Substitutions in a nanobody against the Gemmata abasic site processing protein

The target was the abasic site processing protein from Gemmata, possibly a single domain of it.

Target sequence: MIPHWNTNPKHTGFVNARAETAPEKPAFRDPFRYRRCLVPATGFFEWRTAGKKKHPYFFRRKGGGGLTYAGIWDRWDGPAGPVETVAVLTVPANQLVKPLHERMAAILPEEHFAAWLDPKETRSANLLPLLAPYPAEQMEVWPVIPTAGTRGLVHDAIVPT

Starting nanobody (VHH), numbered sequentially along the chain: QVQLQESGGGLVQAGGSLRLSCAASAALSRFVIYGWYRQAPGKERAAAAAANYNGRTNAADSVKGRFTISRDNAKNTVYLQMNSLKPEDTAVYYCAAEDRSNYDLEYWGQGTQVTVSS

Predicted complex (target, then binder):
């Protein structure tokens, strides 16, 4: 899975981080331990490339209500002062997304929000189990028919890698 | 190996109606997305109406309110009800579907001509 919206470096700096390795990677290790967040979205696009054409697919929660991604954040000292950035954690794709991409965003069910945001929890062994791939049976793919000059995009805080 | 066969095309006067049928050789639950595409002379093929395996539907703005996609799971058949037809609806209409297990597997019918006279 690749978030549909952001390859532009002028934005807030969303990136992806693999959940399996983020606790070990220097760039993500401290954010994973100390600076976790929630990233809301109404859904996400994935694309299949067929020759020169890209075919969009929109994934959403069954019945609506939105999706919440597990994120980590950090501050970077840039030339114009500090910048806050967010990375969305990724996990192996569920059976609905896997035909398009091997990875998907780590989507948190509501019962996991408090544990994910608990500032007293810093151990990856207690955090990683919260990041299981979201159940395919709780989501669906919605048919997309683009209008001329418009794709019907849903604006999400997902950063492609 | 899935085969799609359209029927129901033809000549109709503006303001009239047609119902296209697409018989599939497999259960419709096999498809993640299925629907109707059309190609007018000199134009690119474009989606007119589509549905997913749960029956959620969408339609192009140009046909919204006039065309309705539906299905009969027992007959493995997809329909396109076309009402209030206009000359610009003249096109070859294709039934197409994407396999739920591998979206690169596309199944296409041979197309059926719809001609709307003024």
């Amino acid at each position: 899975m690749i978030p549909h919206w952001n390859t532009n470096p002028k934005h807030t700096g969303f990136v992806n981080a693999r959940a399996e390795t983020a606790p070990e990677k220097p760039a993500f290790r401290d954010p994973f331990r100390y600076r976790r967040c929630l990233v809301p979205a109404t859904g996400f696009f994935e694309w299949r490339t067929a020759g020169k054409k890209k075919h969009p697919y929109f994934f959403r929660r069954k019945g609506g209500g939105g999706l919440t991604y597990a994120g980590i954040w950090d501050r970077w000292d840039g030339p114009a002062g500090p910048v806050e950035t967010v990375a969305v954690l990724t996990v192996p794709a569920n059976q609905l997304v896997k035909p398009l991409h091997e990875r998907m965003a780590a989507i948190l069910p509501e019962e996991h929000f408090a544990a994910w945001l608990d500032p007293k929890e810093t151990r990856s062994a207690n955090l990683l189990p919260l990041l299981a791939p979201y159940p395919a049976e709780q989501m669906e793919v919605w048919p997309v028919i683009p209008t001329a000059g418009t794709r019907g995009l849903v604006h999400d805080a997902i950063v492609p890698t | 190996q899935v085969q799609l066969q359209e029927s129901g095309g033809g000549l109709v006067q503006a303001g009239g109606s047609l119902r296209l049928s697409c018989a599939a050789s497999a259960a419709l639950s096999r498809f993640v997305i299925y629907g109707w595409y059309r190609q007018a002379p000199g134009k690119e093929r474009a989606a007119a109406a589509a549905a997913n395996y749960n029956g959620r539907t969408n339609a192009a703005d140009s046909v919204k309110g006039r065309f309705t996609i539906s299905r009969d799971n027992a007959k493995n058949t997809v329909y396109l009800q076309m009402n209030s037809l206009k000359p610009e609806d003249t096109a070859v209409y294709y039934c197409a579907a994407e396999d739920r297990s591998n979206y690169d597997l596309e199944y296409w019918g041979q197309g059926t001509q719809v001609t709307v006279s003024s």

All structures and binding outcomes were computed, and none was checked by experiment.

1. Ala59Phe/Glu98Gln was predicted to bind worse than the starting design, which remained the template. Binder Ala59 in CDR2 had only grazed target Ile145, whereas Glu98 in CDR3 had formed a salt bridge with target Arg48 and both hydrogen-bonded to and packed against target Tyr57. The variant could not be placed reliably. Glutamine lacks the charge for that bridge, although the bulky phenylalanine may also have contributed.

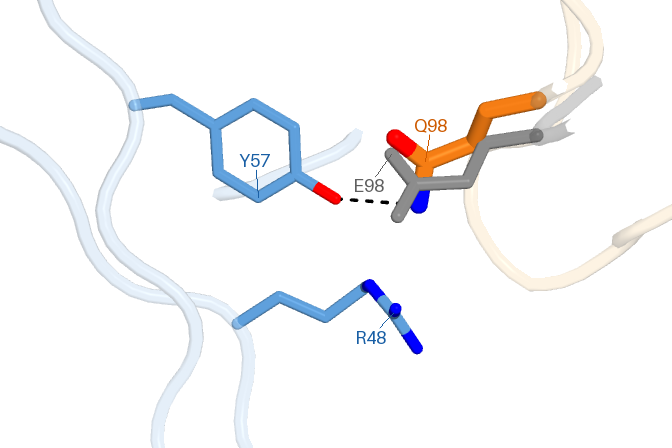
Glu98Gln beside target Arg48 and Tyr57, with the old side chain gray, the new one orange and target residues blue. Throughout, dashed lines are the polar contacts of just the one model drawn; some don't hold up in repeat predictions, and the text doesn't count them.

2. With Asp104Ser in CDR3, predicted binding was improved, and this variant became the template. Aspartate had packed against target Arg48 and formed a salt bridge with it, while serine only brushed it. Binder Asn52 also stopped packing against target Pro143. These losses do not explain the gain, but binder Glu98 and Glu106 already paired with the same arginine, so another carboxylate may have been surplus.

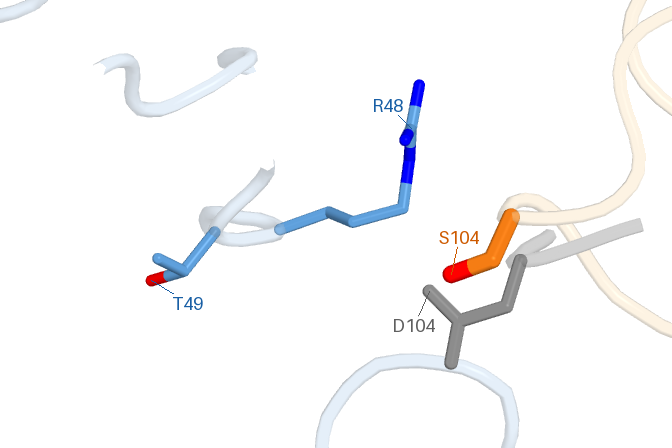
Asp104Ser with target Arg48 and Thr49.

3. Predicted affinity fell sharply with Glu98Gln/Tyr103Phe. Binder Tyr103 in CDR3 had packed against target Tyr57, Pro99 and Leu100, hydrogen-bonded to the backbone of target Leu96, and used its own backbone to bond with target Arg48. No dependable pose emerged. Phenylalanine keeps the ring but lacks the hydroxyl, and its effect could not be separated from the loss of charge at position 98.

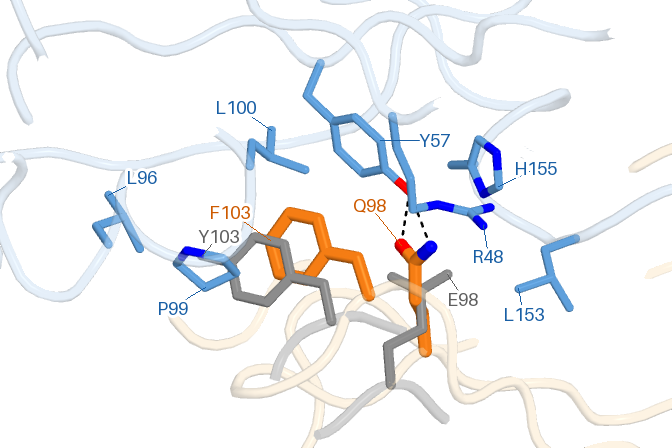
Tyr103Phe/Glu98Gln with target Arg48, Tyr57, Leu96, Pro99 and Leu100.

4. Tyr53Leu/Glu98Ser was predicted to bind far worse. In the template, CDR2 residue Tyr53 lay against target Leu96 and Glu140 and hydrogen-bonded to the backbone of target Val141. The variant's position on the target was uncertain. Serine is short and neutral, a poor stand-in for a glutamate paired with target Arg48, but the leucine's share was unknown.

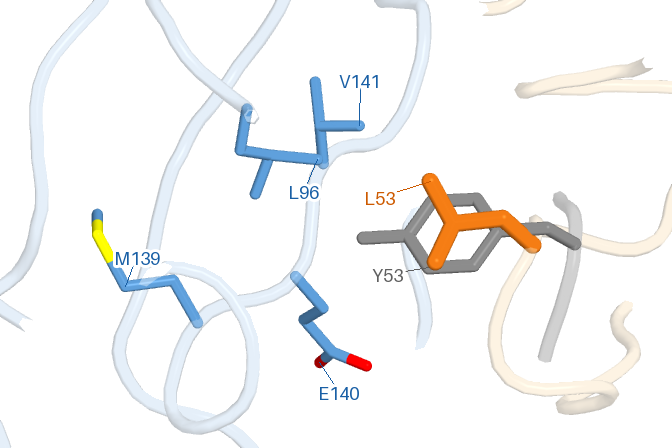
Tyr53Leu with target Leu96, Met139, Glu140 and Val141.

5. Ser104Ile greatly reduced predicted binding. Like serine, isoleucine made only marginal contact with target Arg48. However, the backbone hydrogen bond from binder Tyr103 to that arginine disappeared, as did the packing of binder Arg56 against target Glu140. The larger, branched side chain may have disturbed the neighboring CDR3 backbone.

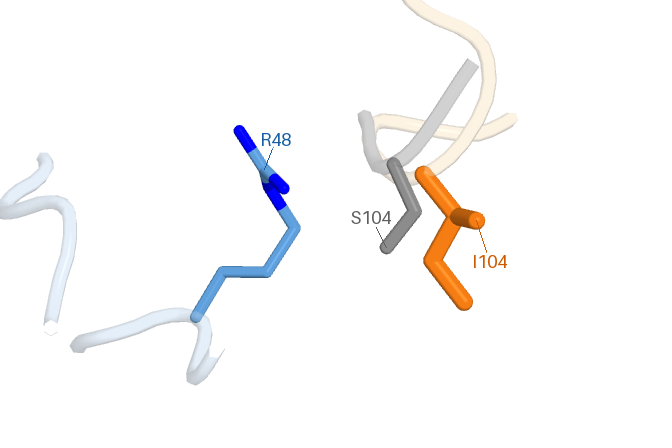
Ser104Ile beside target Arg48.

6. For Asn52Asp/Asn54Phe, both in CDR2, predicted affinity dropped steeply. Binder Asn52 had hydrogen-bonded to the backbone of target Val141, and binder Asn54 to target Glu140. No binding mode could be assigned with confidence. Neither replacement has a side-chain hydrogen-bond donor, and aspartate would bring negative charge near the glutamate, so either could have been responsible.

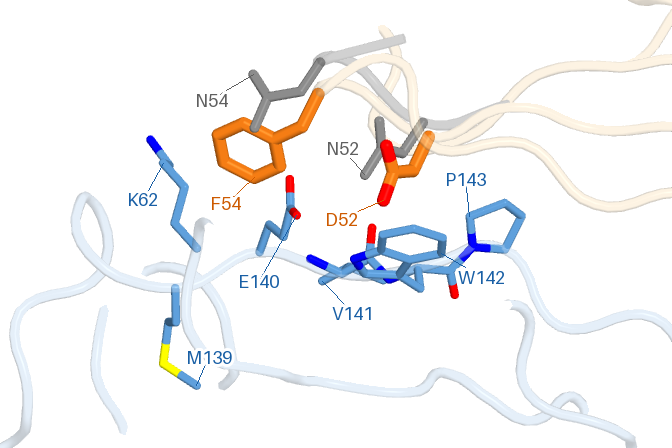
Asn52Asp/Asn54Phe laid onto the template's pose, with target Glu140, Val141, Trp142 and Pro143.

7. Asn54Asp/Arg56Ser was predicted to bind much worse. Binder Arg56 in CDR2 had formed a salt bridge with target Glu140 and packed against it and target Trp142. The variant had no reliable pose. Together the substitutions removed a positive charge and added a negative one near the glutamate, making repulsion a plausible cause.

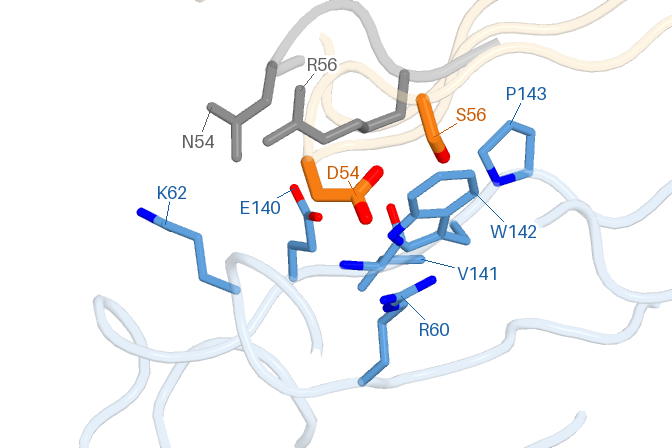
Arg56Ser/Asn54Asp laid onto the template's pose, with target Arg60, Lys62, Glu140 and Trp142.

8. Arg100Lys in CDR3 left predicted binding essentially unchanged, and the template was kept. Both side chains only skimmed target Pro99. Exchanging one long, positive residue for another apparently mattered little at the rim of the interface.

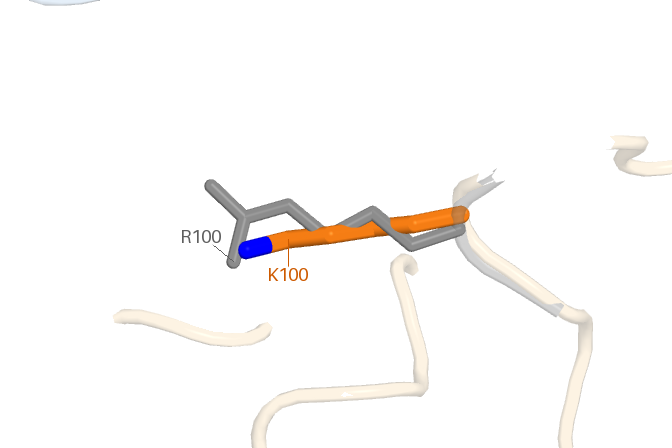
Arg100Lys, with no target residue near enough to be drawn.

9. With Asn52His alone, predicted affinity fell markedly. The asparagine had bonded to the backbone of target Val141, and the histidine variant could not be positioned with confidence. Histidine can form hydrogen bonds too, but its ring probably did not fit where the compact amide had met the target strand.

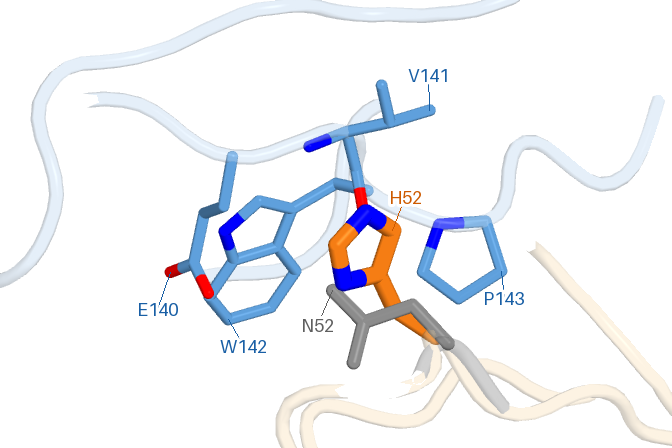
Asn52His laid onto the template's pose, with target Glu140, Val141, Trp142 and Pro143.

10. Tyr53Phe/Ser104Pro was predicted to bind far worse. Binder Tyr53 had bonded to the backbone of target Val141, while Ser104 had scarcely reached target Arg48. The modelled arrangement was unreliable. Phenylalanine removed a hydroxyl, and proline may have constrained the backbone beside binder Tyr103, but their effects were not separated.

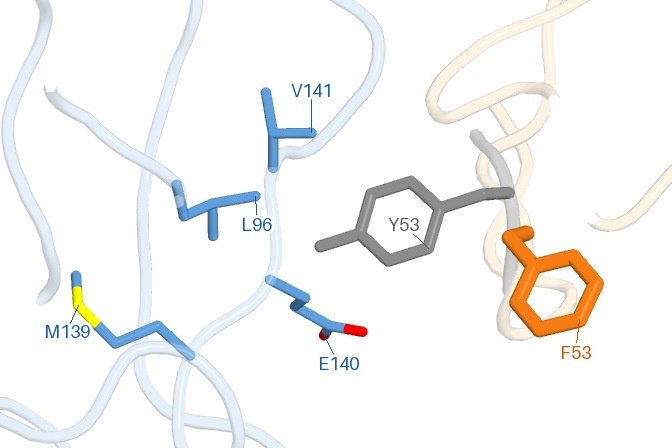
Tyr53Phe with target Leu96, Met139, Glu140 and Val141.

11. Tyr53Val/Arg56Val greatly improved predicted binding and became the template, retaining Ser104. Binder Val53 kept no persistent target contact, giving up those of the tyrosine. Binder Val56 packed against target Pro143, replacing the arginine's contacts with target Glu140 and Trp142, salt bridge included. Elsewhere, binder Ile33 gained packing against target Val141, binder Asn52 a hydrogen bond to target Glu140, and binder Asn58 packing against target Trp142. Smaller side chains may have let the nanobody settle closer to this stretch of the target, although neither valine was tested alone.

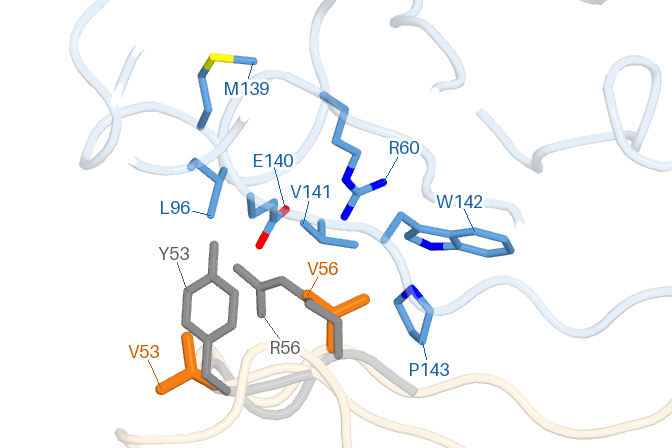
Arg56Val/Tyr53Val with target Leu96, Glu140, Val141, Trp142 and Pro143.

12. Predicted affinity fell a long way with Ile33Phe/Asn58Thr. Binder Ile33 in CDR1 had packed against target Val141 and Pro143. Asn58 in CDR2 had lain against target Trp142, Pro143 and Ile145 and hydrogen-bonded to the proline's backbone. No trustworthy pose was obtained. Phenylalanine may have crowded the interface, or threonine may have been too short to keep the bond.

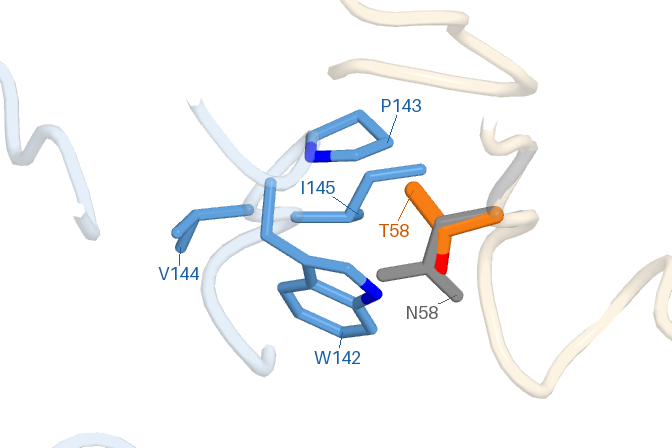
Asn58Thr laid onto the template's pose, with target Trp142, Pro143, Val144 and Ile145.

13. Asn58Gln by itself was predicted to bind much worse, and its placement was uncertain. Glutamine keeps the amide but is one methylene longer. The result suggested that the hydrogen bond to the backbone of target Pro143, and the packing around it, depended on asparagine's exact reach.

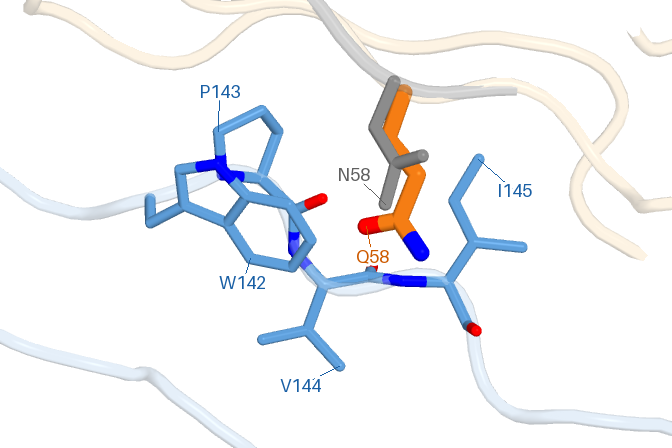
Asn58Gln laid onto the template's pose, with target Trp142, Pro143, Val144 and Ile145.

14. Predicted binding was reduced by Val56Leu/Ser104His. Binder Leu56 kept valine's contact with target Pro143 and also reached target Trp142, while binder His104 packed against target Arg48, which serine had only grazed. However, binder Asn52 lost its hydrogen bond to target Glu140. The added bulk at either position may have shifted the nanobody, costing more than the new packing supplied.

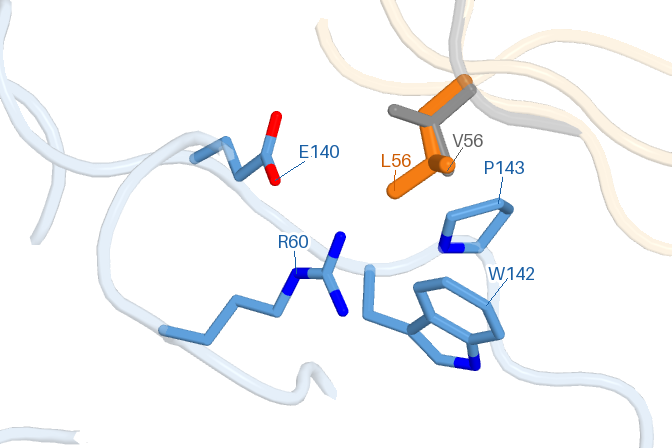
Val56Leu with target Arg60, Glu140, Trp142 and Pro143.

15. Glu98Thr caused a large fall in predicted affinity and left the binding mode unresolved. Short, neutral threonine could not form the glutamate's salt bridge with target Arg48 and was unlikely to reproduce its contacts with target Tyr57. This single substitution supported the inference that losing Glu98 had also harmed the variants of rounds 1, 3 and 4.

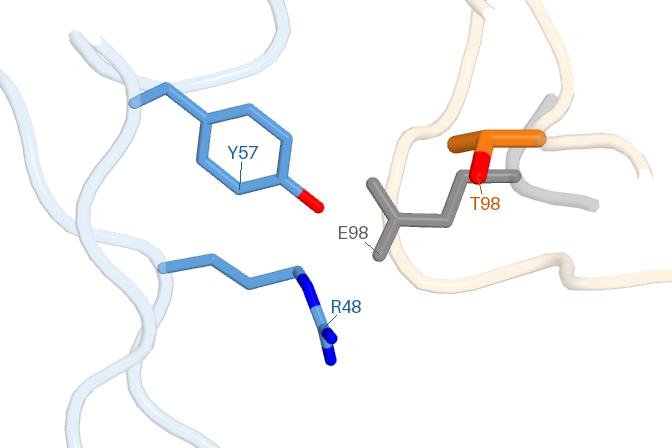
Glu98Thr with target Arg48 and Tyr57.

16. Asn52Trp was predicted to bind far worse. In this template, the asparagine bonded both to target Glu140 and to the backbone of target Val141. The tryptophan variant yielded no convincing pose. As with histidine, a ring was probably too large for this close polar contact.

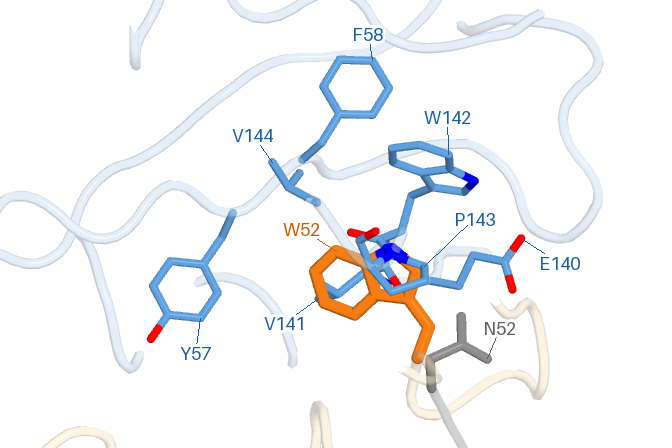
Asn52Trp laid onto the template's pose, with target Glu140, Val141, Trp142 and Pro143.

17. With Ile33Leu, predicted binding was strongly reduced, and the complex could not be modelled reliably. Leucine matches isoleucine in size and hydrophobicity but branches farther from the backbone. Packing against target Val141 and Pro143 therefore seemed to depend on side-chain shape.

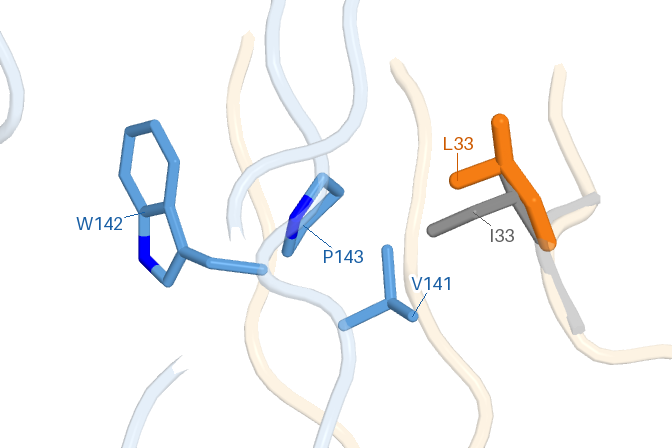
Ile33Leu laid onto the template's pose, with target Val141, Trp142 and Pro143.

18. Predicted affinity fell heavily with Glu98Thr/Tyr103Asn, which gave no credible pose. Asparagine lacks the ring that binder Tyr103 had set against target Tyr57, Pro99 and Leu100. Because Glu98Thr had been very damaging alone, the cost of losing the tyrosine remained unknown.

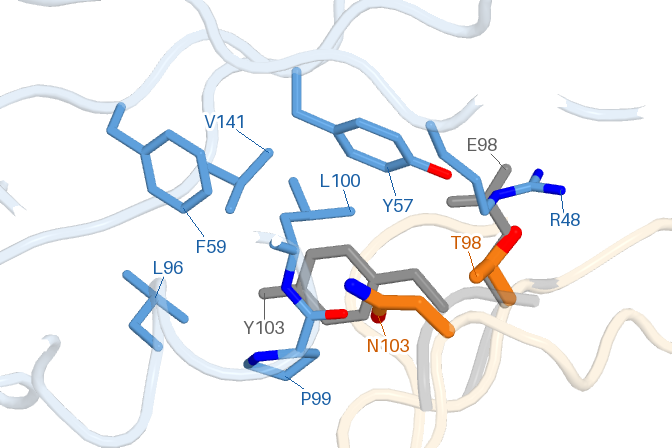
Tyr103Asn/Glu98Thr laid onto the template's pose, with target Arg48, Tyr57, Leu96, Pro99 and Leu100.

The best design was the template from round 11, carrying Tyr53Val/Arg56Val/Asp104Ser. It was predicted to bind far better than the starting nanobody, with a confidently modelled interface.

Final sequence: QVQLQESGGGLVQAGGSLRLSCAASAALSRFVIYGWYRQAPGKERAAAAAANVNGVTNAADSVKGRFTISRDNAKNTVYLQMNSLKPEDTAVYYCAAEDRSNYSLEYWGQGTQVTVSS

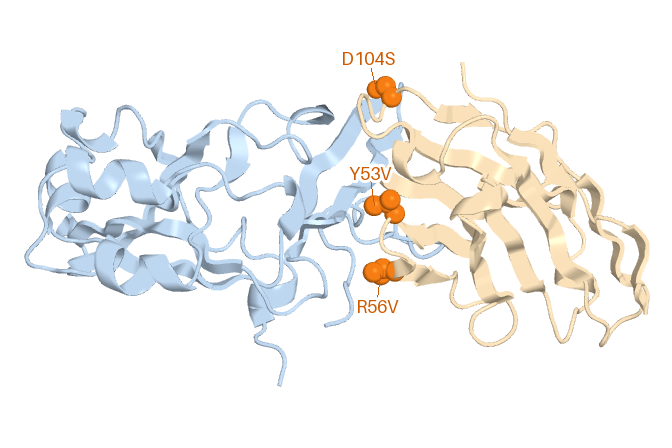
The final complex, with the target pale blue, the binder pale orange and side chains that differ from the start as orange spheres.

Overall, the predictions favored a binder that engaged two neighboring regions. Along the target stretch from Glu140 to Ile145, they favored compact amides at binder positions 52 and 58, bonding to the target backbone, and isoleucine at 33 against target Val141 and Pro143. Binder Asn54 bonded to target Glu140, while binder Val32 and framework Ala47 packed against target Val141 and Ile145, respectively. Valines at binder positions 53 and 56 were favored as a pair over the original long side chains.

Around target Arg48 and Tyr57, the predictions favored glutamate at binder position 98 and a small serine at 104, with binder Glu106 also pairing with the arginine. Binder Tyr103 linked this region to target Leu96, Pro99 and Leu100, although, like Asn54, it was never replaced alone.

The predictions argued against neutral residues at binder position 98, rings at 52, bulk at 104 and, less certainly, acidic residues near target Glu140. Even conservative changes at 33 and 58 were disfavored. Close fit appeared to matter more than added salt bridges or packing, since both predicted improvements came with smaller side chains and the loss of a salt bridge.